# A nanobody against molybdenum cofactor biosynthesis protein B

A glutamine at the end of a helix was the landmark of this site on bacterial molybdenum cofactor biosynthesis protein B. Both CDR1 and CDR3 of the starting nanobody met it with backbone hydrogen bonds. The structures and all verdicts on binding here came from computation, with no experiment behind them.

Target sequence: MIRTAIVTLSDKGSKGEREDKSGEIIRTMLQQINTSIVAYEIIPDEKDLIIKKLREFSKLSDLIITTGGTGVGPRDITPEATRAVIEKELPGFGEAMRMEGMKHTPRAMGSRAVAGIYRQTLIINLPGSPKGVAENLSVVLPVIPHTINLIKGTVTDCAKDREQHPHR

Starting nanobody: EVQLVESGGGLVQPGGSLRLSCAASGFDFRYSVMSWVRQAPGKGLEWIGRIDVLGRTDYNPSLKSLVTISRDNSKNTLYLQMNSLRAEDTATYYCARIMYTDDGEMLIWGQGTTVTVSS

Backbone model:
């Protein structure tokens, strides 16, 4: 069971002025993995608040999915906040999502989405739009369970895992 | 409760065509990756292909020229179009929902529909 937190970055959504369609799509698409949504919040595009929320939610979740704030607009700050939190960046996730987006539009070059690890939590940035969420999450979703298993590891299997799976 | 009900199977002559349907319920079909698999008598499962949430398809290379997978999200229905059928295409055909696990993909599939290709 993957414990998941969802954080929507939206100035209007945080004031109740916009329905969070992207958050709903994330929740629905996550039904393709064995997950439980343990936290959900809509917050404004404020760097310090995003950092605080990512650290708070990492304590109760294995996976944090963000949506919004990944473009080049003046309020877009999610990647910078995420980099301030993560201890290991996973550049392949962002690369795969941008490559998929560019099959649909060259504007995907402007996506600054980041993925990384904080403590034992995988954090993945997604675009704010419903379509962007569907495109990007579909690329990374198949590898999320395996990635989280590697991040967490098992104390009883660490020695066995190294013996059975030598560095390839 | 997740349910996948295949239909449209039956007897067809070699060279013929057939369209299978799969009615889905108990989950949000719009945001699920779907697949078709088949099992010939006395054989193991053979993957036919899949269709993702954006309608993009990926096929078993050996079947690519013979099959087309499509979806109608307004009807919660998955389709398999098969053309130029041969006796070796005789099998039970299963509609499946893909789940992702730490060990790979897991399929949740229905009861199947039988296609017999015979003169």
């Amino acid at each position: 069971m993957i414990r998941t937190a969802i954080v929507t970055l939206s100035d209007k959504g945080s004031k109740g002025e916009r329905e969070d369609k992207s958050g709903e799509i994330i929740r629905t698409m996550l039904q393709q993995i064995n997950t439980s949504i343990v936290a959900y919040e809509i917050i404004p595009d404020e760097k310090d608040l995003i950092i605080k929320k990512l650290r708070e939610f990492s304590k109760l979740s294995d996976l944090i999915i963000t949506t919004g704030g990944t473009g080049v607009g003046p309020r877009d700050i999610t990647p910078e906040a995420t980099r301030a939190v993560i201890e290991k960046e996973l550049p392949g996730f962002g690369e795969a999502m941008r490559m998929e987006g560019m099959k649909h539009t060259p504007r995907a070059m402007g996506s600054r989405a980041v993925a990384g690890i904080y403590r034992q939590t995988l954090i993945i940035n997604l675009p704010g739009s419903p379509k962007g969420v569907a495109e990007n999450l579909s690329v990374v979703l198949p590898v999320i369970p395996h990635t989280i298993n590697l991040i967490k590891g098992t104390v009883t299997d660490c020695a066995k895992d190294r013996e059975q799976h030598p560095h390839r | 409760e997740v349910q996948l009900v295949e239909s449209g199977g039956g007897l067809v002559q070699p060279g013929g065509s057939l369209r299978l349907s799969c009615a889905a319920s108990g989950f949000d079909f719009r945001y699920s990756v779907m697949s078709w698999v088949r099992q010939a008598p006395g054989k193991g499962l053979e993957w036919i292909g899949r269709i993702d949430v954006l309608g993009r398809t990926d096929y078993n290379p050996s079947l690519k020229s013979l099959v087309t997978i499509s979806r109608d999200n307004s009807k919660n229905t998955l389709y398999l179009q098969m053309n130029s059928l041969r006796a070796e295409d005789t099998a039970t055909y299963y509609c499946a929902r893909i789940m992702y696990t730490d060990d790979g993909e897991m399929l949740i599939w229905g009861q199947g529909t039988t296609v017999t290709v015979s003169s």

Numbering runs sequentially along each chain rather than by an antibody scheme, making that glutamine Q32. The binder's Y31, V33, M99 and Y100 surrounded it. Elsewhere, CDR2 reached target E100 and E135, and CDR3 extended to the target helix carrying P145, H146 and N149. Each round modified the best design so far, called the parent sequence.

## 1. Y100H

Y100H, in CDR3, came out far behind in the prediction. The tyrosine had shared a main-chain hydrogen bond with target Q32 and lain against Q32, I33, L141 and P142. The variant could not be placed reliably, perhaps because a smaller, more polar ring suited this largely hydrophobic patch poorly. Tyrosine stayed.

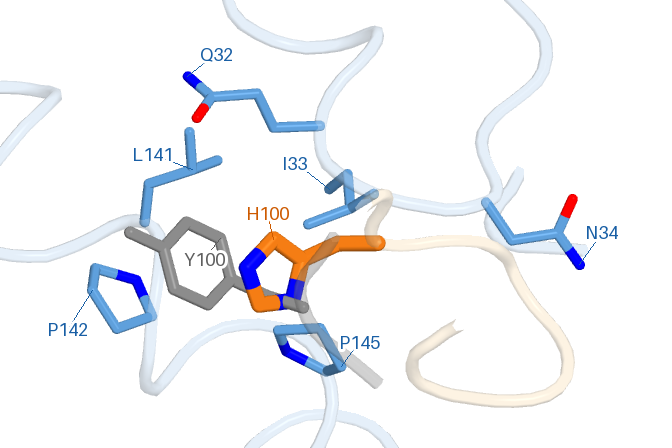
Y100H overlaid on the earlier pose near target Q32, I33, L141 and P142, with the old side chain gray, the new one orange and target residues blue. Throughout, dashed lines are the polar contacts of just the one model drawn; the text follows the consensus of the predictions, so the two can differ.

## 2. V33D and V53L

Together, V33D in CDR1 and V53L in CDR2 were predicted to bind better. D33 kept the backbone hydrogen bond to target Q32 and also pressed against that residue. Where V53 had only grazed the target, the longer leucine rested on M29 and S138. Binder R56 gained packing with target E100, while binder Y100 lost its contact with target I33. Closer packing may explain the gain, though neither substitution could be credited alone. Both entered the parent sequence.

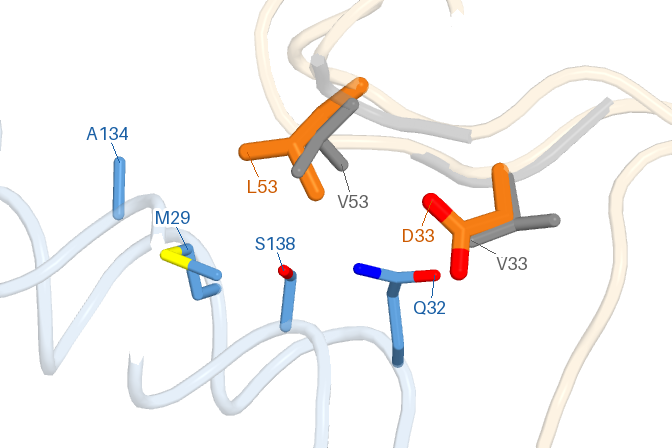
V33D and V53L near target M29, Q32, A134 and S138, with the old binder overlaid on the new pose.

## 3. M99S

Predicted binding was far worse with M99S. This CDR3 methionine had leaned on target Q32, and the serine variant gave no dependable binding arrangement. A short hydroxyl side chain probably could not replace methionine's bulk, whether against the glutamine or in supporting the loop. The substitution was dropped.

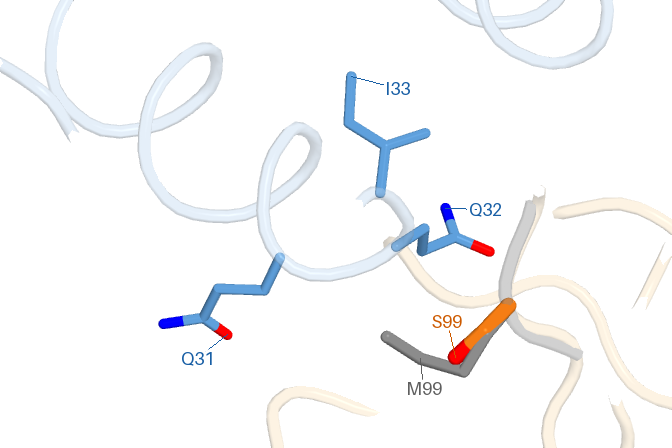
M99S beside target Q31, Q32 and I33.

## 4. S32N and Y100A

Pairing S32N in CDR1 with Y100A in CDR3 put the design far behind in the prediction. Binder S32 had scarcely reached target Q32, whereas Y100 had bonded to its backbone and covered both Q32 and P142. The variant's placement was too uncertain to assign contacts. Round 1 made the missing ring the likelier cause, but the asparagine was never tested alone. Neither was kept.

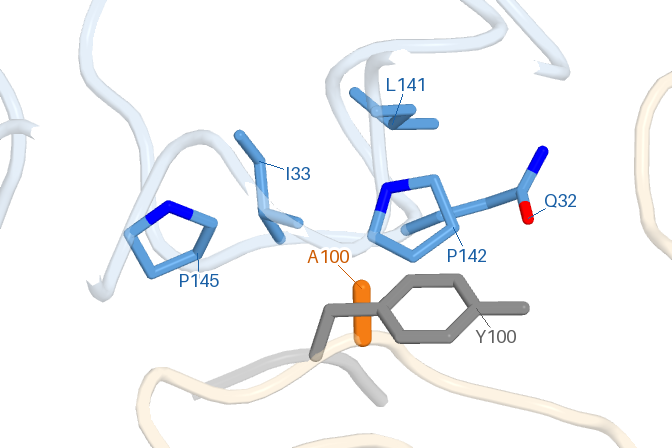
Y100A among target Q32, I33, L141, P142 and P145.

## 5. R56L

The CDR2 variant R56L was predicted to bind far worse. Arginine had lain along target E100, formed a salt bridge with it and hydrogen-bonded to target S138. Leucine can supply neither polar interaction, which may be why no convincing complex emerged. The parent sequence retained arginine.

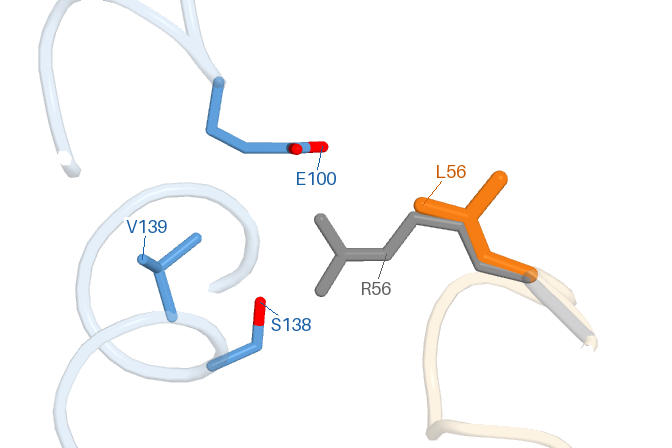
R56L overlaid on the earlier pose, facing target E100, S138 and V139.

## 6. D102P

D102P, in CDR3, came out ahead in the prediction. Proline preserved the aspartate's backbone hydrogen bond to target H146 and its contact with N149, and added packing against P145. Binder R56 lost its packing with target E100 but held the salt bridge. A nonpolar ring plausibly suited the target's proline better than a carboxylate did, and it may also have stiffened the loop. The substitution was carried forward.

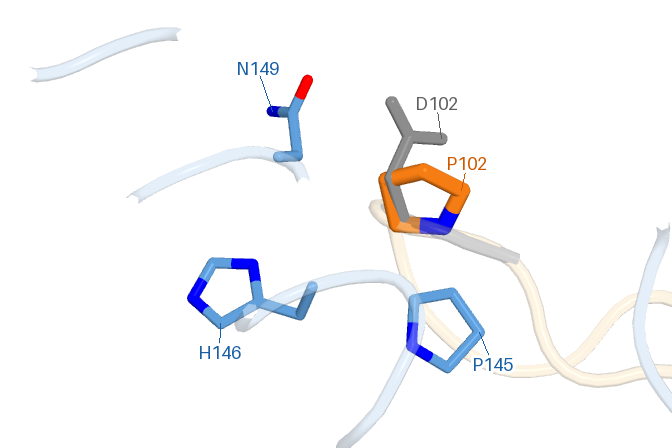
D102P against target P145, H146 and N149.

## 7. Y100V

With Y100V, the design fell far behind the parent sequence in the prediction and was discarded. Tyrosine had spanned target Q32 and P142, while valine left the binder without a trustworthy placement. Taken with the histidine and alanine variants, this suggested that the position needed a large aromatic side chain, and that hydrophobicity alone was insufficient.

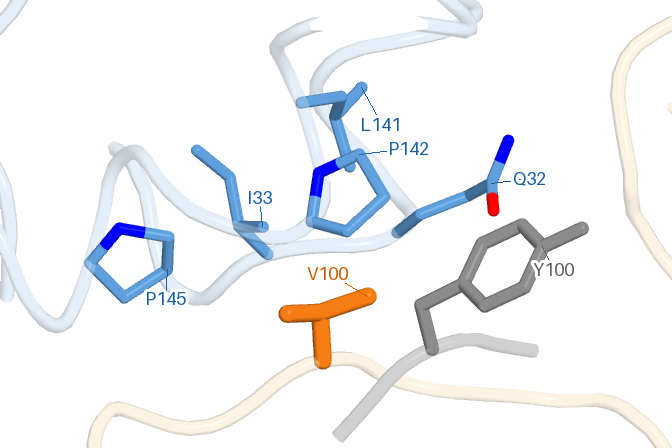
Y100V near target Q32, I33, L141, P142 and P145.

## 8. Y31A

Y31A, in CDR1, was predicted to bind worse. The tyrosine had stretched across I25, T28 and M29 on a target helix. Alanine kept the T28 contact and the backbone hydrogen bond to target Q32, but lost I25 and M29. The binder shifted, bringing its L54 against target A134, which apparently did not make up for the uncovered hydrophobic surface. Y31 remained.

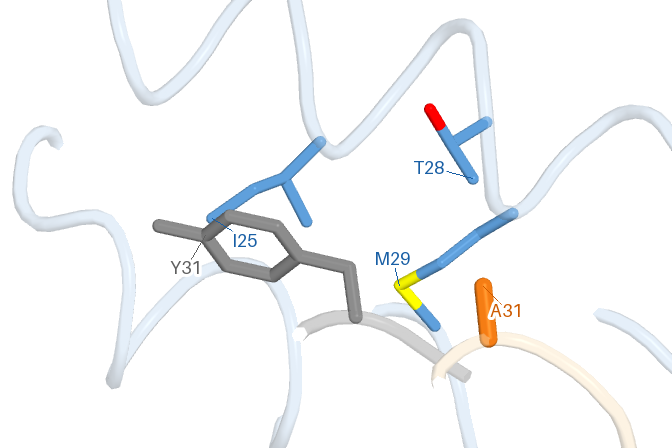
Y31A over target I25, T28 and M29.

## 9. D28Y and S32T

The CDR1 pair D28Y and S32T finished about level with the parent sequence in the prediction. Tyrosine sat against target T28 as aspartate had, and threonine firmed up the serine's glancing contact with target Q32. Either both substitutions mattered little or their effects cancelled. Neither was adopted.

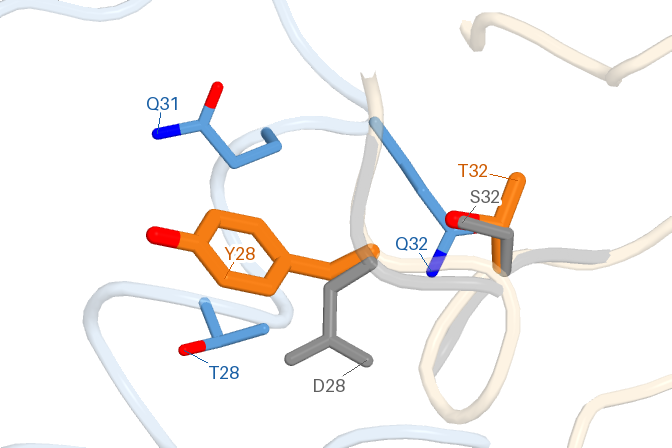
D28Y and S32T near target T28, Q31 and Q32, with the old binder overlaid on the new pose.

## 10. L53I

L53I moved the design ahead in the prediction. Isoleucine held the leucine's contacts with target M29 and S138 and also reached A134, while binder R56 regained its packing against target E100. Since the two side chains are isomers, the benefit probably came from shape, with branching nearer the backbone fitting this surface more closely. This variant became the parent sequence.

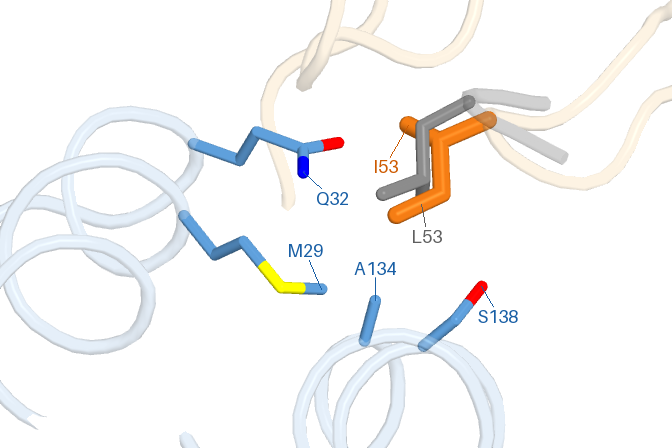
L53I among target M29, Q32, A134 and S138.

## 11. S32R

Predicted binding was better with S32R. Serine had only brushed target Q32, whereas arginine lay against it and hydrogen-bonded to the backbone of target Q31. The binder repositioned, and its D33 picked up packing with target Q32. Threonine had also contacted that glutamine in round 9 without a net gain, so arginine's reach to the backbone may have made the difference. R32 joined the parent sequence.

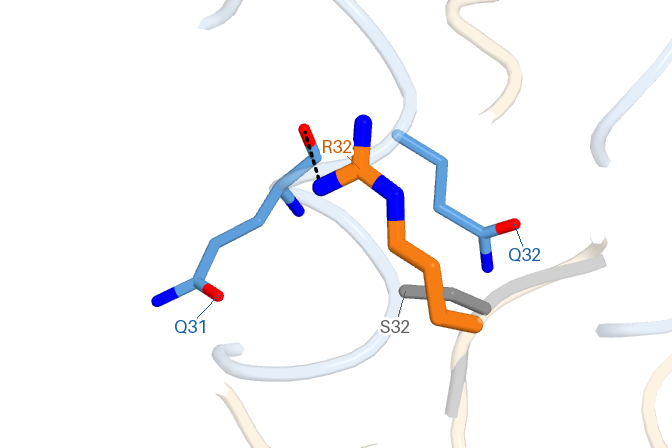
S32R beside target Q31 and Q32.

## 12. T101I

T101I, in CDR3, left predicted binding about the same. Threonine had skimmed target P145 and H146, and isoleucine skimmed only P145. The binder shifted and its framework residue W47 met target H167, without evident benefit. Position 101 seemed peripheral, and threonine stayed.

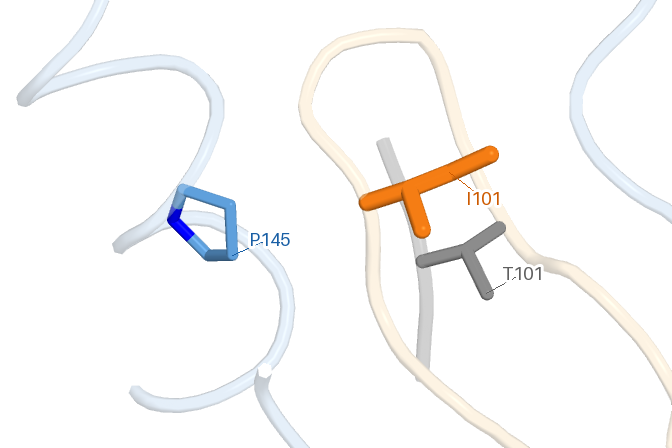
T101I next to target P145.

## 13. D33S

The D33S variant came out behind in the prediction. Serine kept the backbone hydrogen bond to target Q32 and traded the aspartate's packing for a further hydrogen bond to that residue. The binder moved, and its Y100 recovered contact with target I33. Lost packing or charge may have mattered, but the contacts did not clearly explain the result. D33 was retained.

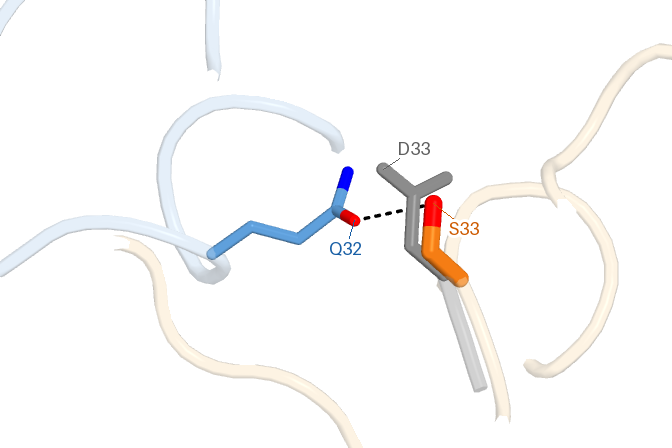
D33S beside target Q32.

## 14. D33N and R56S

Combined, D33N and R56S were predicted to bind worse. Asparagine preserved the backbone hydrogen bond to target Q32 but gave up the packing there. Arginine had lain against target E100 and V139 and formed the E100 salt bridge, while serine made no lasting contact. The binder shifted, bringing its D103 to target C158. Losing the salt bridge was a plausible cause, as in round 5, although round 13 suggested that replacing D33 could also have contributed. Both were rejected.

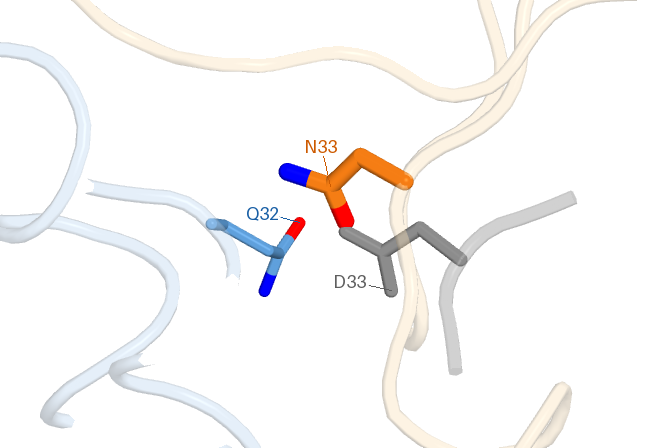
D33N beside target Q32.

## 15. T101V

T101V roughly tied with the parent sequence in the prediction. Valine, with a methyl in place of threonine's hydroxyl, kept a faint contact with target P145 and lost the faint one with H146. As with isoleucine, the side chain probably touched too little to matter. The parent sequence was unchanged.

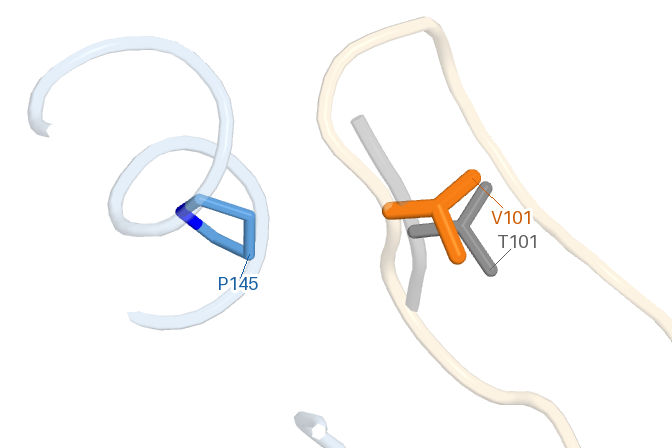
T101V next to target P145.

## The final design and what the predictions favored

The best design came from round 11 and was predicted to bind far better than the start, with a confidently modelled interface. It differed from the start by S32R, V33D, V53I and D102P.

Final nanobody: EVQLVESGGGLVQPGGSLRLSCAASGFDFRYRDMSWVRQAPGKGLEWIGRIDILGRTDYNPSLKSLVTISRDNSKNTLYLQMNSLRAEDTATYYCARIMYTPDGEMLIWGQGTTVTVSS

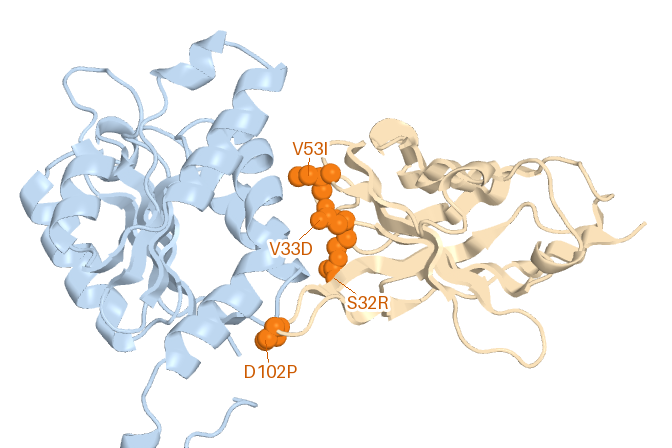
The whole final complex, with the target pale blue, the binder pale orange and side chains that differ from the start as orange spheres.

The predictions favored a binder that enclosed target Q32 with backbone hydrogen bonds and close packing. That meant a long hydrogen-bond donor, arginine, at binder position 32, aspartate at 33, methionine's bulk at 99 and a large aromatic ring at 100. Around that core, they preferred binder Y31 across target I25, T28 and M29, a branched hydrophobic I53 against target M29, A134 and S138, a positively charged R56 paired with target E100, and P102 against target P145.

The changes to avoid were smaller side chains at binder positions 31, 33, 99 and 100, and removal of the arginine at 56. Position 101 tolerated both substitutions tried, and position 28 appeared permissive, though it was changed only as part of a pair.